Client: Which surface does this 63-residue minibinder cover on its target, a bacteriophage protein from Micromonosporaceae?

Target: MNLNDVIEEIGAQVGAIAGLRMFDFPPDNLHPPSAWIGYPEDYTFDKTYGRGSDSINSLPLIVAVARVSDRAGRELVGAYVNGSGATSIKAVVEARNNGANGGWAAFDDVQVTGVTFDILTRGGTDYLAALFLLNITGPGST

Starting binder: SNYYKYKVINFFKKILSKLGKSPKQVEEYAKEFKKKLKQMPKSASNKEKFDLIFKIVDKFENQ

This is the structural model for those sequences.
Amino acid sequence: MNLNDVIEEIGAQVGAIAGLRMFDFPPDNLHPPSAWIGYPEDYTFDKTYGRGSDSINSLPLIVAVARVSDRAGRELVGAYVNGSGATSIKAVVEARNNGANGGWAAFDDVQVTGVTFDILTRGGTDYLAALFLLNITGPGST
Amino acid sequence: SNYYKYKVINFFKKILSKLGKSPKQVEEYAKEFKKKLKQMPKSASNKEKFDLIFKIVDKFENQ
């Protein structure tokens, strides 16, 4: 299972959500709502791959929904974290599992296992952020 | 679910702190939020819960 192909394919799926800016890595000025796939706890962690199960565990998908001060923008938090709807991160990310909607090429299955919430400070600006944790399974490597 | 409610309440507190509310105001408003969250139907969606968060935040921005 190729990690870069997994990230690229999930990123393309998330980037299709109307109004959401998907990035390979976050710019200094986020212009919410913005999303990227990152690492847990920033610069100090390497990704962990499952052995024997050929899995990627706890891959973070970060959504900076709005500036804290943006009343209209912050109302979107509920829509992104909901279990259903056109902007539901879980529903969109999982929509191609089991061959649905053309299926996944780089892996077999992805599950959004949880979400955490925090304030993300970047370039002196505070953003409302949701961090979605992804577990991915795919073809075994030898 | 108690872990999820704890996280949502802490997120609410962080928002108020970044909007300049004192620690005492944050705790007072968190009590109101926690009470309203308990009154929601157990079938309430995450969207409905976050809409409540920001309705209460908007109320306190004007104080």

Consultant: A patch of helix, strands and adjoining loops. Every structure and effect on binding here comes from computation, not experiment.

Client: Is the binder's F11M variant worth pursuing?

Consultant: No, it is predicted to bind worse. Helix 1 trades an aromatic ring for a flexible chain, but neither version docks reliably, so contacts cannot explain the drop.

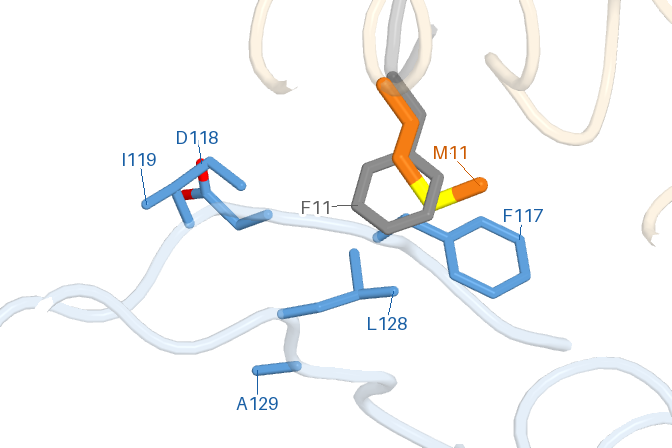
F11M near target F117, I119 and L128, with the old side chain gray, the new orange and target residues blue. Here and below, any dashes link polar atoms that lie close in one sampled model; some don't hold up in repeat predictions, and the text doesn't count them.

Client: How does L19E/F50L alter recognition of the target?

Consultant: Predicted recognition worsens. Helix 1 gains a charge and helix 3 loses a ring; either could be responsible.

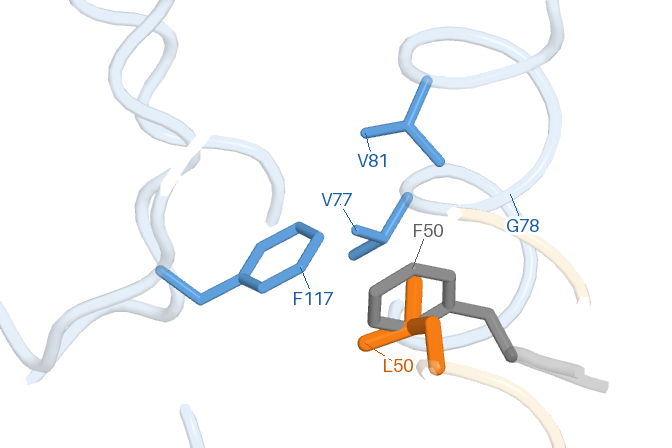
F50L near target V77, V81 and F117.

Client: Is it true that F50H/F54L leaves binding unaffected?

Consultant: No, modelled binding drops. Helix 3 gives up two phenylalanines, perhaps losing useful hydrophobic surface, though its placement is uncertain.

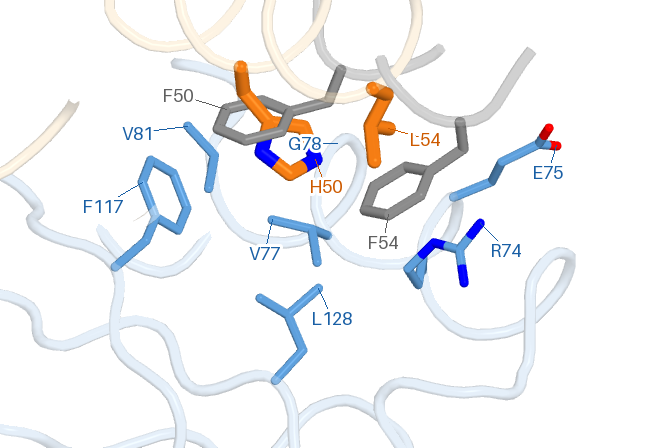
F50H/F54L near target R74, V77 and F117.

Client: Briefly, how does K14Q/L19A change binding?

Consultant: It erodes predicted binding. Helix 1 loses a positive charge and some nonpolar bulk, with no dependable contacts to say which matters.

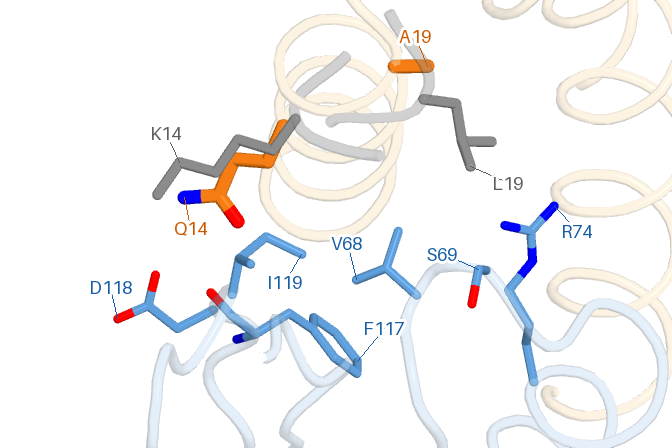
K14Q/L19A near target V68, D118 and I119.

Client: Would F11D/S45N bind better or worse than the running best?

Consultant: Worse, the prediction says. As with methionine, losing the ring at binder position 11 may hurt, but the loop edit at 45 clouds that inference.

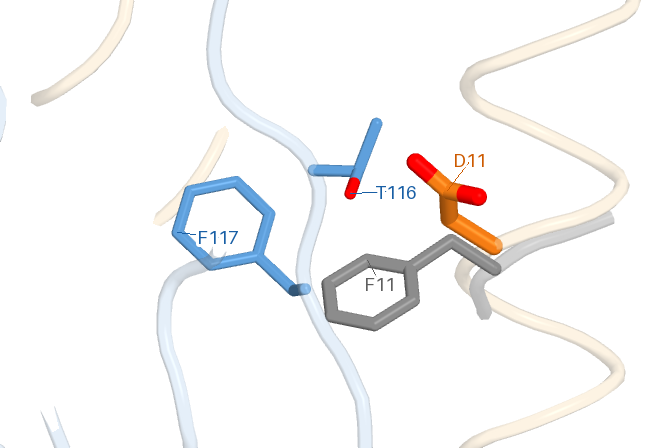
F11D near target T116 and F117, with the old binder laid onto the new pose.

Client: Is K38N worth pursuing?

Consultant: Not for binding, which is predicted to stay about the same. The charge at this helix 2 position seems dispensable.

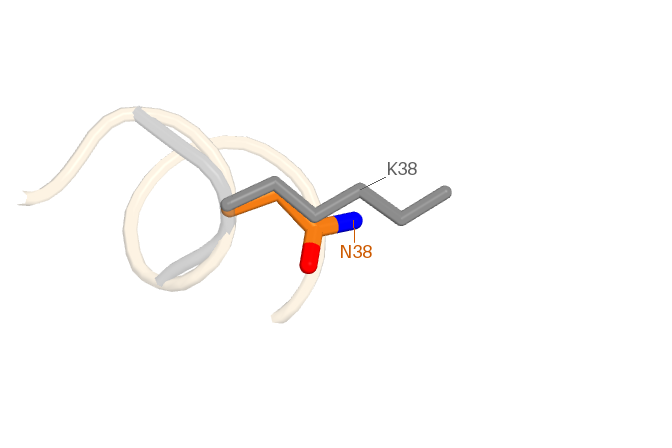
K38N, with no target residue close enough to draw.

Client: What does L19Y/S45L do to recognition?

Consultant: Computed recognition worsens. Helix 1 gains an aromatic ring and a loop turns greasier, but the binder's position remains too uncertain to say why that hurts.

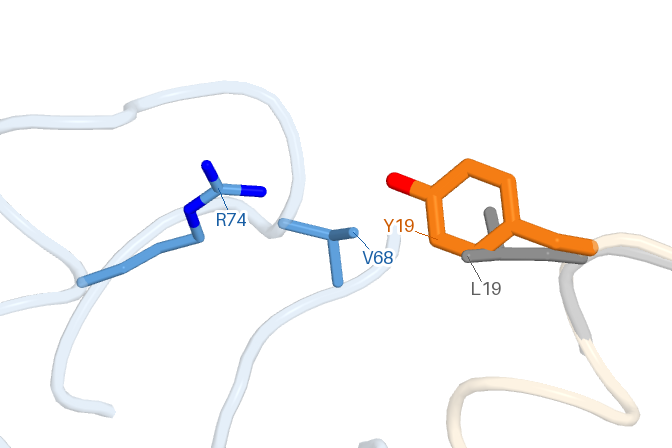
L19Y near target V68 and R74, with the old binder laid onto the new pose.

Client: Would I15V leave binding unaffected?

Consultant: Essentially yes, by prediction. Helix 1 apparently tolerates a slightly smaller branched side chain here.

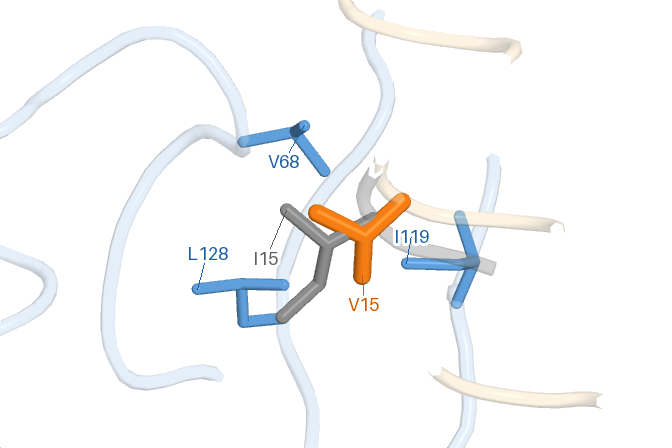
I15V near target V68, I119 and L128.

Client: How does N46R/F50M change binding?

Consultant: It leaves expected binding about as is. Helix 3 gains a charge and swaps a ring for methionine, still without settling on the target.

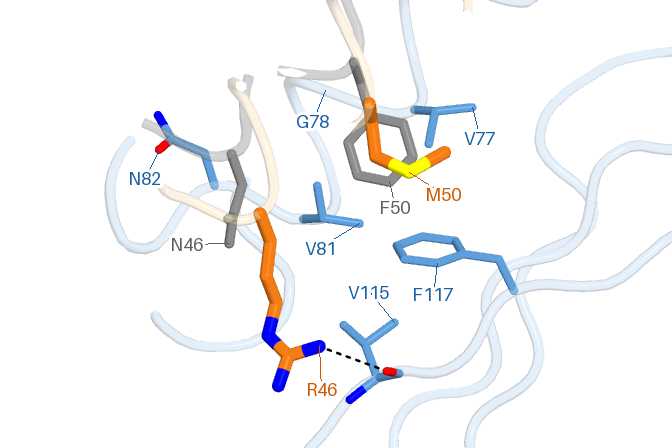
N46R/F50M near target V77, V81 and F117.

Client: Is K18L/V57A better or worse than the running best?

Consultant: Predicted binding is worse. Helix 1 loses a charge and helix 3 some bulk, with no reliable contacts to interpret. The starting design remains the running best.

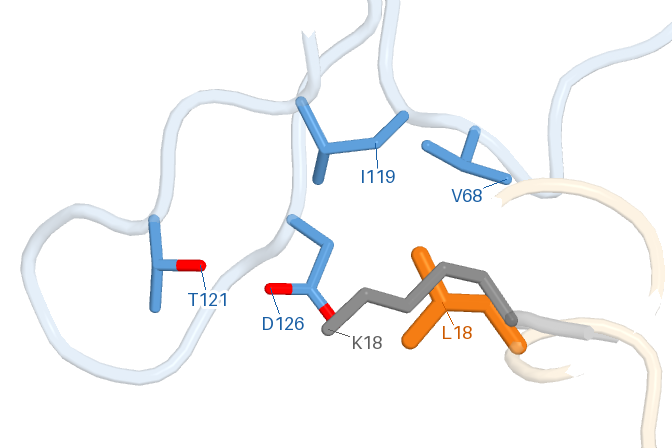
K18L near target I119, T121 and D126.

Client: Is K7N/N46L worth pursuing?

Consultant: Yes, it is predicted to bind better and becomes the running best. The binder now docks in a defined way, its L46 resting against target V81 and F117, while its N7 makes no lasting contact. Leucine plausibly suits that nonpolar patch better than asparagine, though this round isolates neither edit.

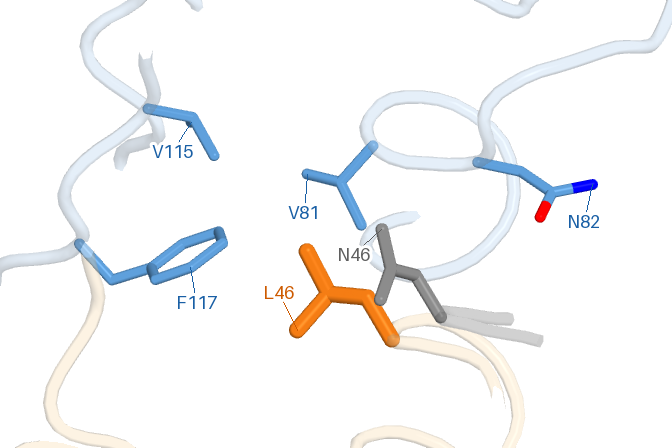
N46L near target V81, N82 and F117.

Client: How does V57A alone alter recognition?

Consultant: Modelled recognition worsens. Binder V57 only grazes target R74, yet with alanine the docking becomes uncertain. So slight a contact hardly explains the loss.

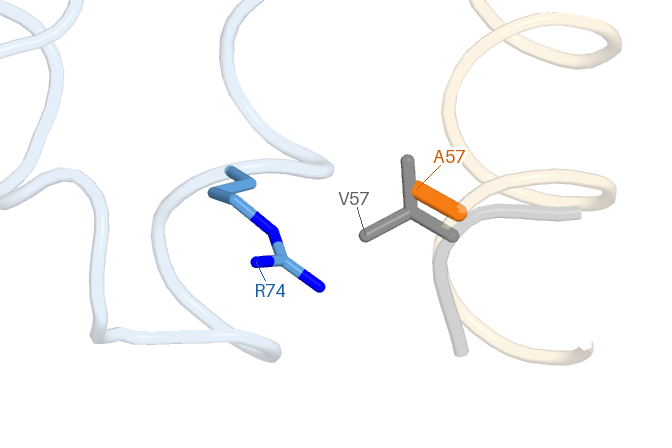
V57A near target R74.

Client: Is it true that F11W/F50V leaves binding unaffected?

Consultant: No, predicted binding rises sharply, and both edits carry forward. Binder W11 keeps phenylalanine's contacts with target F117, D118, I119 and L128, reaches V77, and hydrogen-bonds to the D118 backbone. Tryptophan offers a broader ring and an NH donor that phenylalanine lacks. Binder V50 still meets target V77 and F117 but gives up V81.

Elsewhere, binder N7 hydrogen-bonds to the backbone of target F117, binder V8 leans against that residue, and binder D58 no longer sits near the like charge of target E75. The larger and smaller side chains may together seat the helices better.

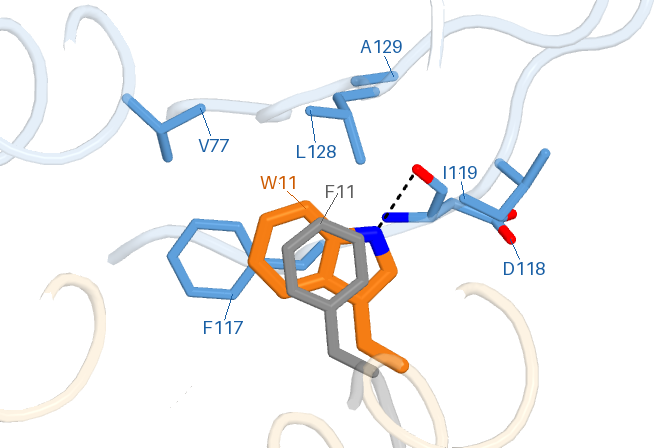
F11W near target V77, F117, D118 and L128.

Client: How does K47T change binding?

Consultant: It erodes computed binding. Binder K47 lies against target G78 and N82. Threonine keeps G78 and hydrogen-bonds to its backbone but loses N82, suggesting that lysine's reach is worth more than the new bond.

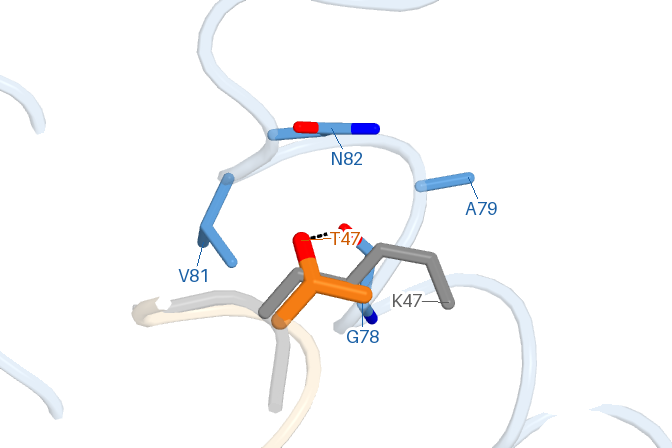
K47T near target G78 and N82.

Client: Would K47L/E61W bind better or worse than the running best?

Consultant: Far worse in the prediction, with no trustworthy docking left. Before the edits, binder K47 touches target G78 and N82, while binder E61 contacts target R71 and forms a salt bridge with R74. Tryptophan cannot pair charges with arginine, which may contribute, but either edit could do damage.

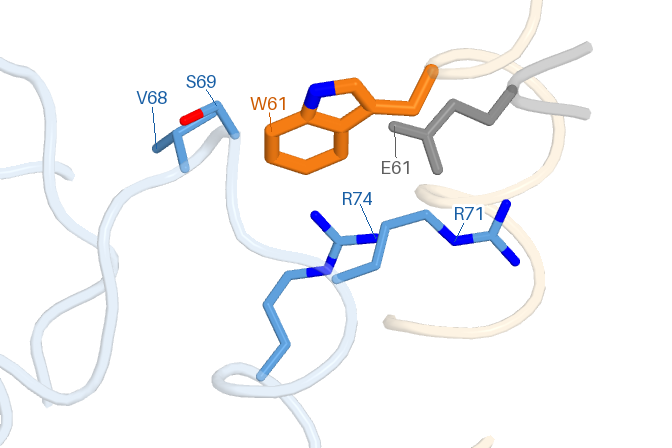
E61W near target R71 and R74.

Client: How does Y4K/N62D alter recognition?

Consultant: Predicted recognition improves, giving a new running best. Binder N62 has no stable partner, whereas D62 forms a salt bridge with target R71. Neither tyrosine nor lysine at binder position 4 holds a contact. Binder Y3 now meets target G114 and V115, binder L19 meets target S69, and binder N7 leaves target T116. The charge pair is a plausible cause, though not an isolated one.

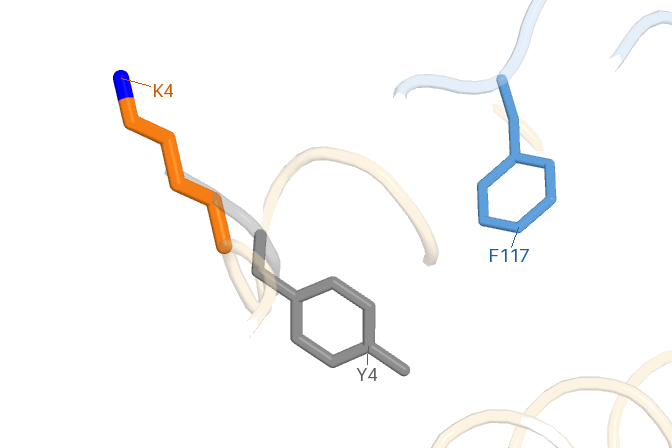
Y4K near target F117.

Client: Would W11V/V57W leave binding unaffected?

Consultant: No, expected binding drops steeply, and the binder loses its defined placement. Valine cannot match binder W11's spread across target V77, F117, D118, I119 and L128, or its side-chain hydrogen bond. Tryptophan at binder position 57 may also crowd target R74, which valine only brushes.

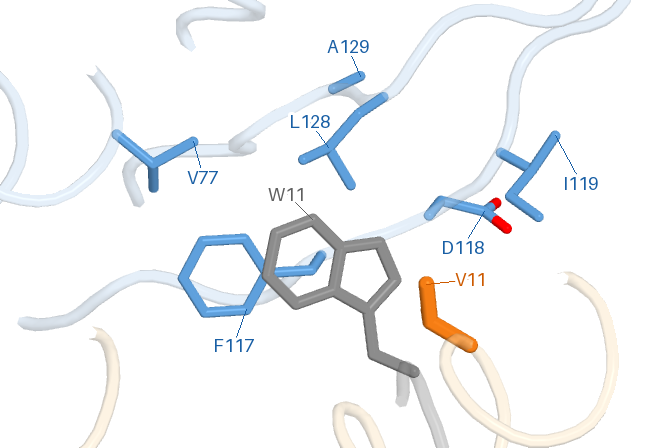
W11V near target F117, D118, I119 and L128.

Client: How does V8L change binding?

Consultant: It boosts predicted binding and is kept. Both side chains contact target F117 from helix 1, but the longer leucine may fit more snugly, and it generally favors helices. Binder N7 also gains packing against target F117, while binder Y3 loses target G114 and V115, and binder L19 loses target S69.

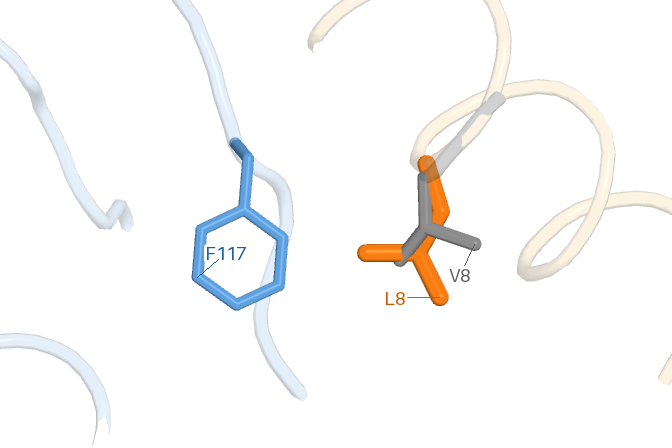
V8L near target F117.

Client: Would K4F/V50Y bind better or worse than the running best?

Consultant: Far worse, as modelled. Binder position 4 only skims target G114 and V115 either way. Binder Y50 adds target V81 to valine's contacts with V77 and F117, but binder L46 loses target F117. The bulky, hydroxyl-bearing ring may displace its neighbor, although K4F could share the blame.

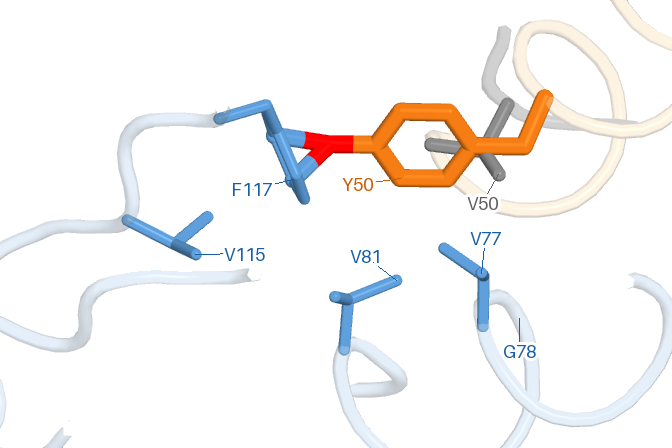
V50Y near target V77, V81 and F117.

Client: Which design comes out best overall?

Consultant: The one carrying Y4K/K7N/V8L/F11W/N46L/F50V/N62D. It is predicted to bind far better than the start, with a confidently modelled interface.

Final binder: SNYKKYNLINWFKKILSKLGKSPKQVEEYAKEFKKKLKQMPKSASLKEKVDLIFKIVDKFEDQ

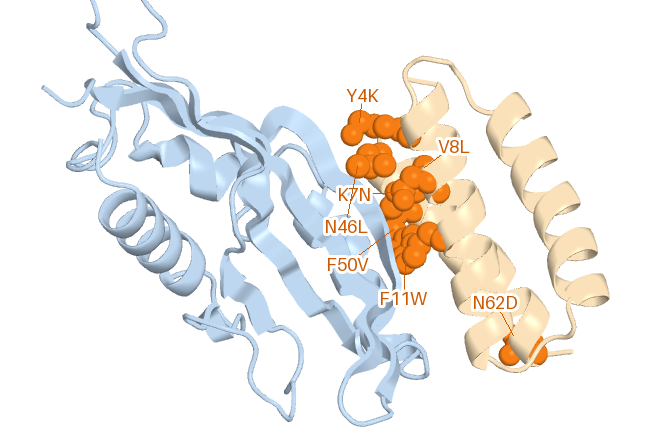
The final complex, with the target pale blue, the binder pale orange and side chains that differ from the start as orange spheres.

Client: So what does this target want from a binder?

Consultant: The predictions favor a hydrophobic center with complementary charges around it. On binder helix 1, that means tryptophan at 11, covering the target's F117 to I119 stretch and bonding to its backbone, with leucine at 8 and a hydrogen-bonding asparagine at 7 against target F117. Binder I15 and L19 cover target L128 and V68, while binder K14 and K18 pair with target D118 and D126.

On helix 3, they favor leucine at 46, a compact valine at 50 and phenylalanine at 54, together covering target V77, V81, F117 and L128. Binder K47 reaches target N82, and the acidic binder residues D58, E61 and D62 engage the target's R71 and R74 patch.

They disfavor shortening binder K47 or V57, or removing the ring at 11. Tyrosine at 50, tryptophan at 57 or 61, and replacing binder L19 also look risky, though that evidence comes only from paired edits.